# A nanobody against the helical face of VapC

A glutamine projected from a helix in the middle of the modelled binding site on VapC, a bacterial ribonuclease. Around it lay small alanines and a pair of aromatic residues, with serines and charged side chains toward the edges.

The target sequence: MNVVDTSGWLAYFAGEPNAKHFAPALQTPQELVVPTVTLYEVFKVVLRESSESAALQAVAAMQKGTVVDLSPKLALAASKLSLQHALPMADAIILATAQAFEATLWTQDAHFKGLDGVKYVVKK

The starting nanobody sequence: QVQLQESGGGLVQAGGSLRLSCAASGSSLSDHWMGWYRQAPGKQRELLASIASIDLTFYADSVKDRFTISRDNAKNTVYLQINSLKPEDTAVYYCNSIRFLPGGGALDYWGQGTQVTVSS

Modelled complex:
């Protein structure tokens, strides 16, 4: 099982140098878990920087994975992770979701560097 | 700088099929994300199907068993096969091209649309 955070999705869409690092997880949608907060972040970033059509196509691709909503249990787990690791709210929700599914979290966001269950690559 | 031209629409009986085409000029579509949208009178435009630059496809639930998106990069053309048509599929169908840019943003292009009318 895999989770890719917002940074990894955006790198993949744009064909950035790290796209090939994220591609195996994103091309195996039957093993891909997508926290709803990641849909929110990708849609918002693409809508702000481009257009609604681009944002719709981006989130359409993401929905090939299993979308997971923020449950009360995940929210409480995310709060603990946020305090424990000094993570912003969205990052903590993504990490909590990955841990609940025993998924590998793929990212180029330095907030996650060194955390258990995370495969971090430096943004090129 | 990309120009998109849709074709293949028309009048068809319920249960029939059409193949919509979207031909591009000005630039290659090989690194573009392509989408088909439709808009019925008085309704918002909806995304029906998309195909990423690496050929990953998406379909809206309302059409996923009836519509098929494909691309032919050699012809710089994207297709939408629309089968088992129903009167509620009557709409203008639009082709859209997106190229996401490193560092943020995207280039976004639209065709002028092709009318599909499904009679009962």
């Amino acid at each position: 099982m895999n989770v890719v955070d917002t940074s990894g999705w955006l790198a993949y869409f744009a064909g950035e140098p790290n796209a090939k690092h994220f591609a195996p997880a994103l091309q195996t949608p039957q093993e891909l878990v997508v926290p709803t907060v990641t849909l929110y972040e990708v849609f918002k970033v693409v809508l702000r920087e481009s257009s609604e059509s681009a944002a719709l196509q981006a989130v359409a691709a993401m929905q090939k994975g299993t979308v997971v909503d923020l449950s009360p249990k995940l929210a409480l787990a995310a709060s603990k992770l946020s305090l424990q690791h000094a993570l912003p709210m969205a990052d903590a929700i993504i990490l909590a979701t990955a841990q609940a599914f025993e998924a590998t979290l793929w990212t180029q966001d330095a907030h996650f560097k060194g955390l258990d269950g995370v495969k971090y690559v430096v943004k090129k | 700088q990309v120009q998109l031209q849709e074709s293949g629409g028309g009048l068809v009986q319920a249960g029939g099929s059409l193949r919509l085409s979207c031909a591009a000029s000005g630039s290659s579509l090989s690194d573009h994300w392509m989408g088909w949208y439709r808009q019925a009178p008085g309704k918002q435009r909806e995304l029906l199907a998309s195909i990423a630059s690496i050929d990953l496809t998406f379909y809206a639930d309302s059409v996923k068993d009836r519509f098929t998106i494909s691309r032919d990069n050699a012809k710089n053309t994207v297709y939408l096969q629309i089968n088992s048509l129903k009167p509620e599929d009557t709409a203008v169908y639009y082709c859209n091209s997106i190229r996401f840019l490193p560092g943020g943003g995207a280039l976004d292009y639209w065709g002028q649309g092709t009318q599909v009318t499904v009679s009962s």

All structures and binding outcomes described here were computed, and none was measured.

That glutamine was the target's Q57. In the starting model, the binder's Y37 and N96 hydrogen-bonded to it, while binder W33, L47 and S50 packed around it. Each variant was made from the running best, initially the starting design, and compared with it.

## CDR3 and the center of the site

The mutation F100V replaced a binder phenylalanine in CDR3 that rested on the target's F13, A14 and A54. Predicted binding was greatly reduced. The variant could not be placed reliably, so its contacts were unknown, but valine was probably too short to cover this hydrophobic patch.

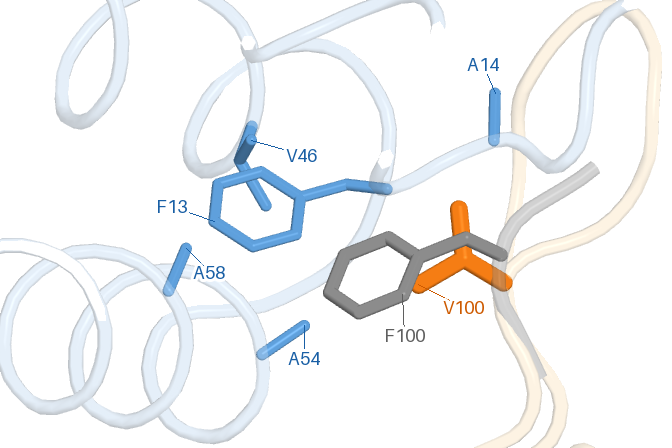
Binder F100V beside target F13, A14, V46, A54 and A58, with the old side chain in gray, the new one in orange and target residues in blue. Dashes in these pictures mark polar contacts in a single prediction; only those that persist from model to model count as bonds in the text.

Farther along CDR3, A106R changed an alanine whose backbone hydrogen-bonded to target S50. Computed binding went down sharply, and no dependable model of the complex emerged. A backbone bond needs no particular side chain, but arginine's bulk may have kept the loop from approaching.

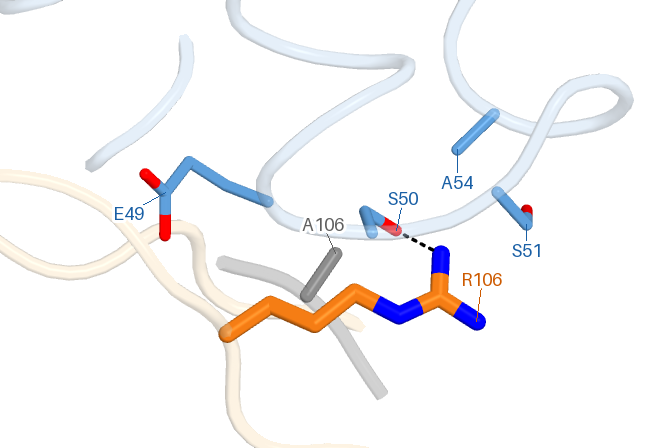
Binder A106R beside target E49, S50, S51 and A54.

At the base of CDR3, N96R replaced the asparagine that hydrogen-bonded to target Q57. This variant underperformed badly in silico. Its placement was uncertain, though a long, charged side chain plausibly did not fit where a compact amide had met the glutamine. The starting design remained the running best.

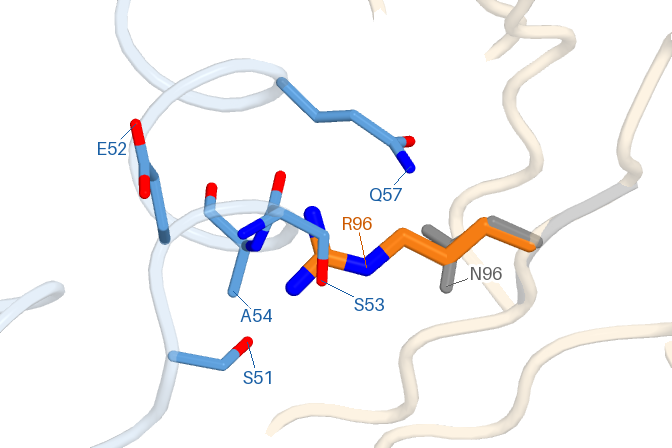
Binder N96R, laid onto the earlier design's pose, near target S51, E52, S53, A54 and Q57.

## CDR2 and the hydrophobic patch

In CDR2, I54D put a carboxylate in place of an isoleucine that lay against target Y12. Predicted binding was improved, and this variant became the running best. Binder D54 hydrogen-bonded to target Y12 and Q27, while binder W33 gained packing on Y12 and binder F58 on target A61 and K64. The tyrosine hydroxyl and glutamine amide can both donate hydrogen bonds, which probably made this edge a better home for aspartate.

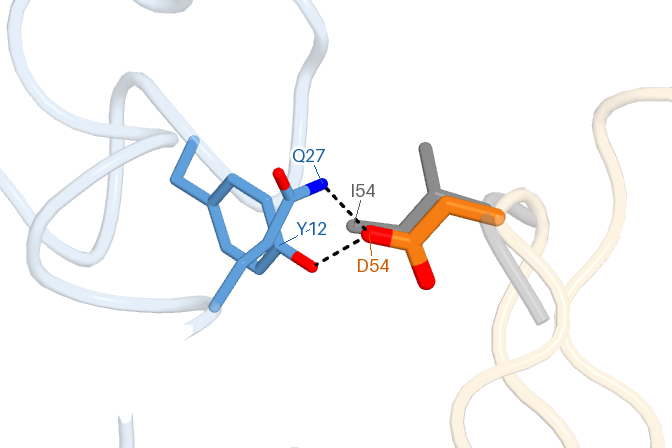
Binder I54D beside target Y12 and Q27.

F100I exchanged the binder's ring over target F13, A14 and A54 for a branched aliphatic chain. The mutation was expected to reduce affinity greatly. Isoleucine kept the alanines but lost F13, and the backbone bond from binder G103 to target E16 also disappeared. Hydrophobicity alone seemed insufficient without the ring's reach.

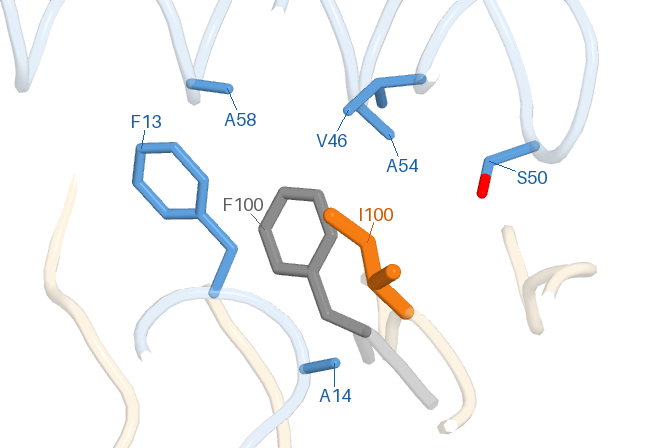
Binder F100I among target F13, A14, V46, S50, A54 and A58.

F58E introduced a charge in CDR2, where phenylalanine had covered target A60, A61 and K64. Predicted binding was essentially unchanged, so F58 was kept. Glutamate still packed against A60 and K64, though without a salt bridge to the lysine, suggesting that this position did not require a ring.

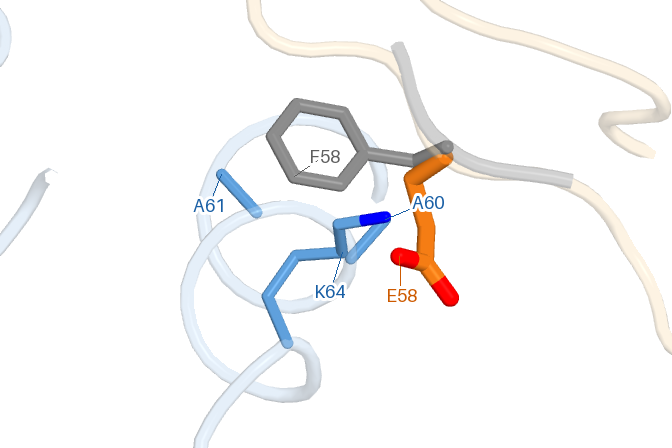
Binder F58E beside target A60, A61 and K64.

F100L placed leucine where the binder's phenylalanine met target F13, A14 and A54. Computed binding fell steeply. Leucine retained F13 and A14 but gave up A54, and binder W33 and F58 lost some packing. Isoleucine and leucine had each released a different part of the patch, so spanning it probably took the broad, flat ring.

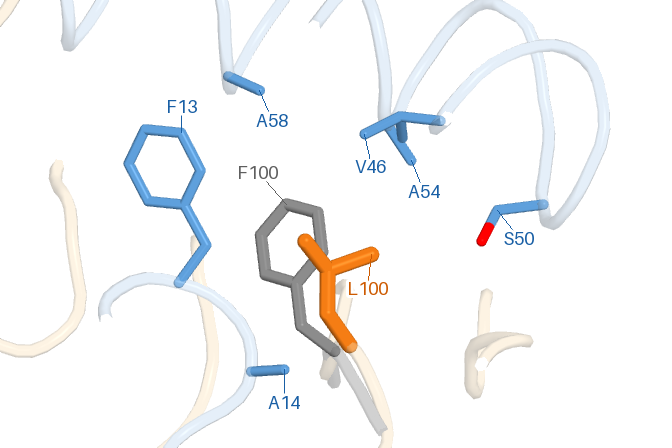
Binder F100L among target F13, A14, V46, S50, A54 and A58.

F58L made the same substitution at the binder's ring over target A60, A61 and K64. The variant performed about as well as the running best in silico and was not carried forward. Leucine kept those same partners, and this surface appeared far less selective about shape than the patch beneath binder F100.

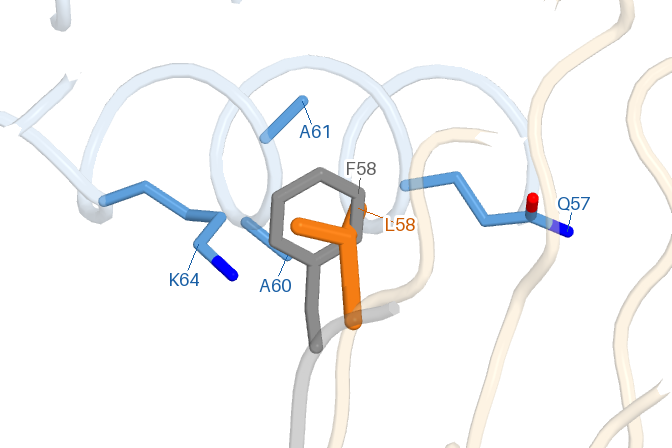
Binder F58L beside target Q57, A60, A61 and K64.

## CDR1, the central glutamine and neighboring loops

G35V and L101R were introduced together. Binder G35 in CDR1 had only grazed target Q57, as binder L101 in CDR3 had grazed target A14. Predicted binding was much reduced. Valine pressed against Q57, binder L47 lost its contact with that glutamine, and arginine stayed at the margin of A14. Crowding around Q57 was a possible cause, but the two mutations' effects could not be separated.

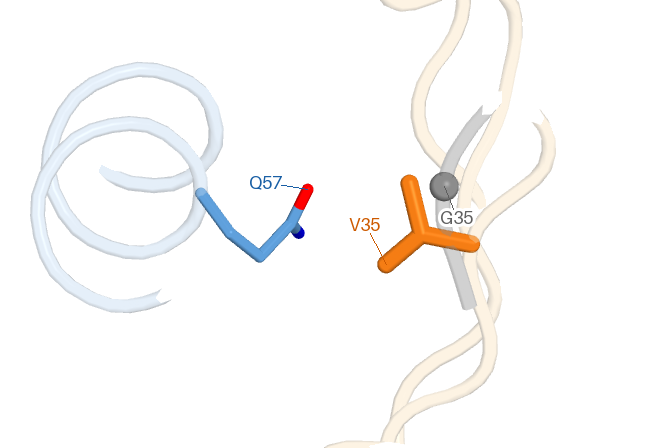
Binder G35V beside target Q57.

G35D changed only the binder glycine next to target Q57. It was expected to hurt binding severely. Aspartate both packed against Q57 and hydrogen-bonded to it, yet binder S50 lost its packing on Q57, and binder Y37 and I98 lost theirs on target S53. The new bond probably could not repay the cost of squeezing a charged side chain into a tight space.

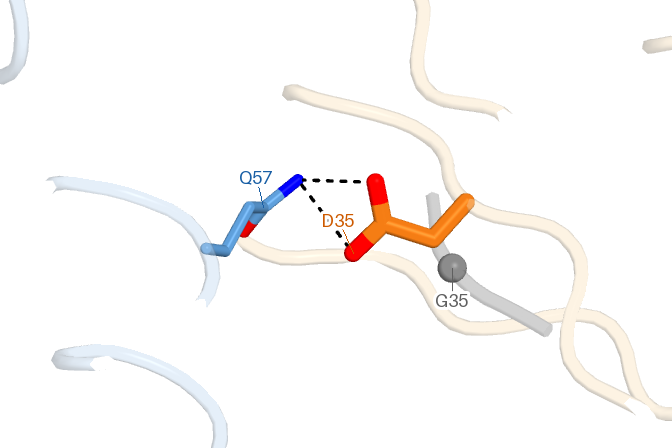
Binder G35D beside target Q57.

In CDR3, G104H added a ring to a glycine that made only glancing contact with target E49. Computed binding went down. Histidine packed against target L10, V45 and E49, but binder F100 lost target A14 and binder G103 lost its backbone bond to target E16. Accommodating the ring may have distorted a loop that relied on glycine's flexibility.

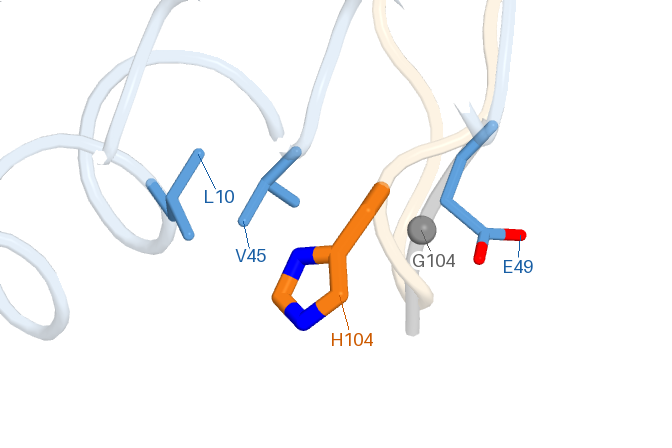
Binder G104H beside target L10, V45 and E49.

W33F trimmed the CDR1 tryptophan that lay against target Y12, F13 and A61. This variant strongly outperformed the running best in silico and took its place, now carrying both I54D and W33F. Phenylalanine packed against target F13 and Q57. The backbone of binder G35 gained a hydrogen bond to Q57, binder D54 formed a salt bridge with target K64, and binder L56 settled against that lysine, although binder L47 and F58 lost some packing. The smaller ring may have let the nanobody seat more closely against the helix.

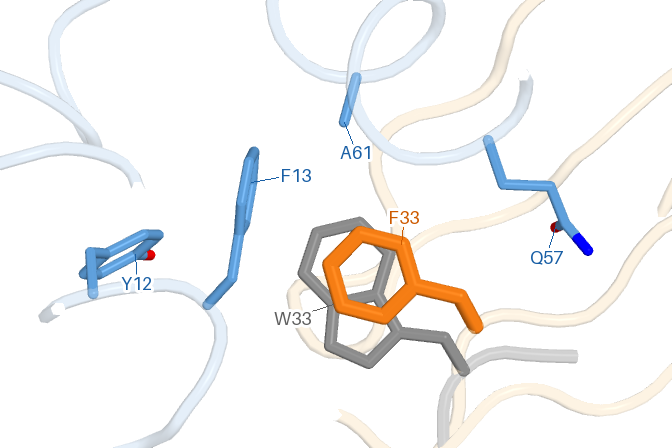
Binder W33F among target Y12, F13, Q57 and A61.

G35S and A52V altered the binder glycine whose backbone now bonded to target Q57 and a CDR2 alanine that brushed target A61. Computed binding dropped far below the running best. Serine hydrogen-bonded to Q57 and valine still scarcely reached A61, while binder D54 lost its bonds to target Y12 and K64. Added bulk at either position could have shifted the fit.

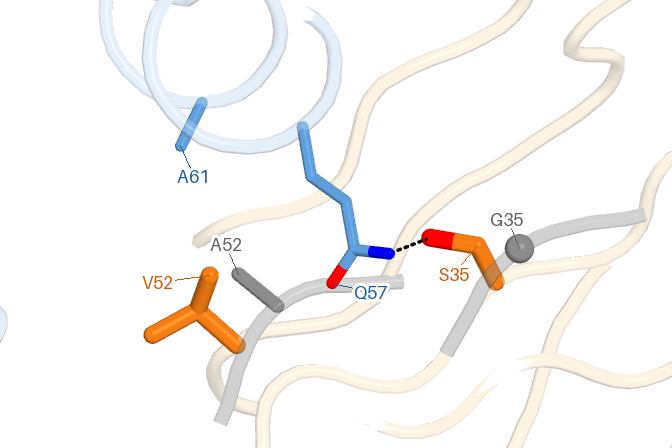
Binder G35S and A52V beside target Q57 and A61.

G35A was paired with F100V, changing the same binder glycine at target Q57 and the ring that by now covered target F13, A14, V46, A54 and A58. The pair was expected to reduce affinity greatly, and the model gave no trustworthy arrangement. F100V had already been damaging alone in an earlier design, so this result said little about the alanine.

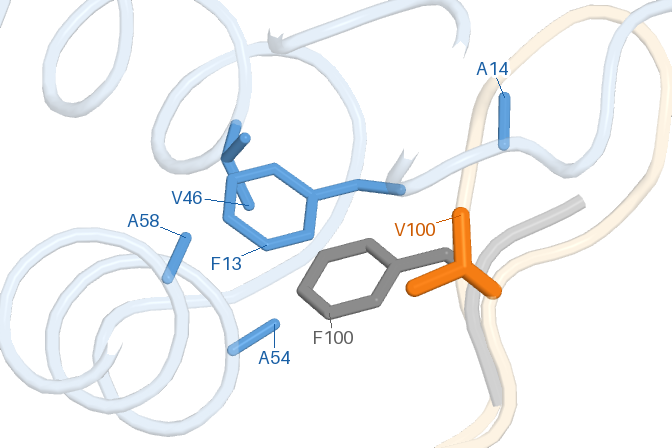
Binder F100V among target F13, A14, V46, A54 and A58.

## The charged rim

L56Y and G105R changed a CDR2 leucine resting on target K64 and a CDR3 glycine in light contact with target E49 and S50. Predicted binding was improved, and both mutations entered the running best. Binder Y56 packed against target A61 as well as K64, whereas binder R105 remained peripheral. Backbone bonds from binder G103 to target E16 and from binder A106 to target S50 were lost. Tyrosine's wider coverage was a plausible source of the gain, as was arginine's charge near E49, but neither mutation was tested alone.

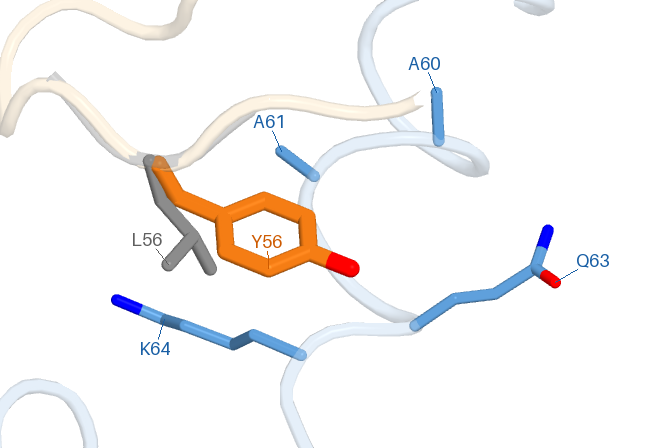
Binder L56Y beside target A60, A61, Q63 and K64.

G103H replaced a CDR3 glycine that now only skimmed target E16, V45 and E49. Computed binding stayed about level, and the glycine was retained. Histidine added just a faint contact with target K123, consistent with a side chain left mostly in solvent.

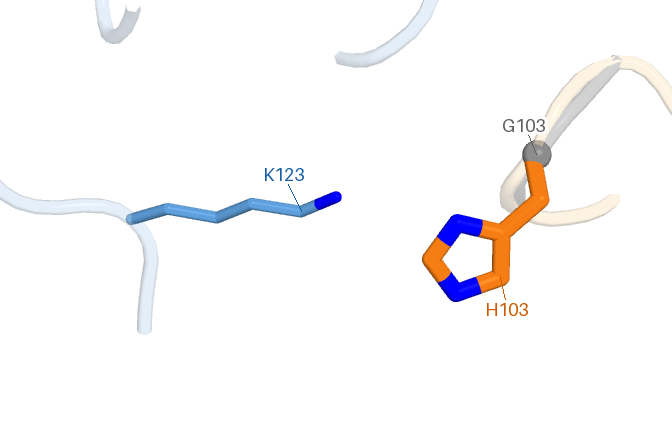
Binder G103H near target K123.

P102R replaced the CDR3 proline that leaned on target E16. Predicted binding was effectively unchanged, and the running best stood. Arginine kept that packing, formed a salt bridge with E16 and hydrogen-bonded to the backbone of target K124. These contacts did not explain the flat result, although exposed polar bonds often gain little over bonds to water.

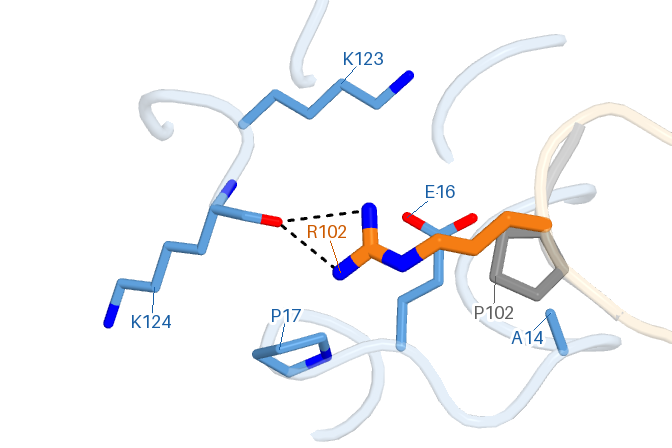
Binder P102R near target A14, E16, P17, K123 and K124.

## The whole interface

The best design overall carried W33F, I54D, L56Y and G105R. It far outperformed the starting nanobody in silico, and its interface was predicted with confidence.

Its sequence: QVQLQESGGGLVQAGGSLRLSCAASGSSLSDHFMGWYRQAPGKQRELLASIASDDYTFYADSVKDRFTISRDNAKNTVYLQINSLKPEDTAVYYCNSIRFLPGGRALDYWGQGTQVTVSS

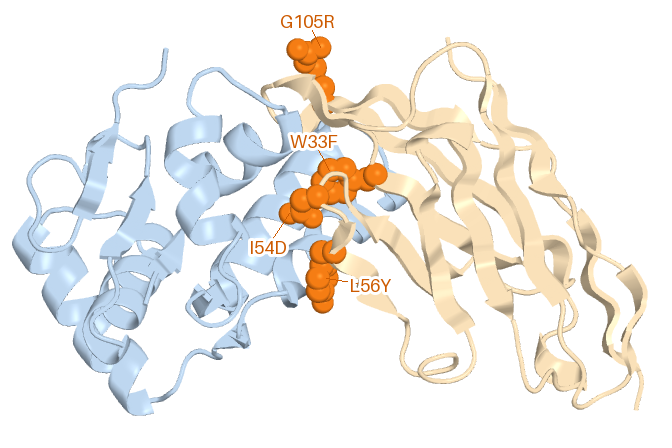
The whole final complex, with the target in pale blue, the binder in pale orange and the side chains that differ from the start as orange spheres.

The predictions favored a binder that fitted closely around target Q57, with phenylalanine rather than tryptophan at binder position 33, glycine at 35 and a compact hydrogen-bonding asparagine at 96. They also favored binder F100 across the hydrophobic patch around target F13 and A54. Binder Y37, D108 and W110 held the region around target S53 in the model, but were never varied.

Toward the rim, the predictions preferred aspartate at binder position 54, facing target Y12 and K64, and the combination of binder Y56 and R105. Binder positions 58, 102 and 103 tolerated the substitutions tried without a predicted gain. The changes to avoid in the binder, by these computations, were smaller aliphatic residues at 100, arginine at 96 or 106, histidine at 104, and aspartate or probably any other side chain at 35, even one that added a contact with the central glutamine.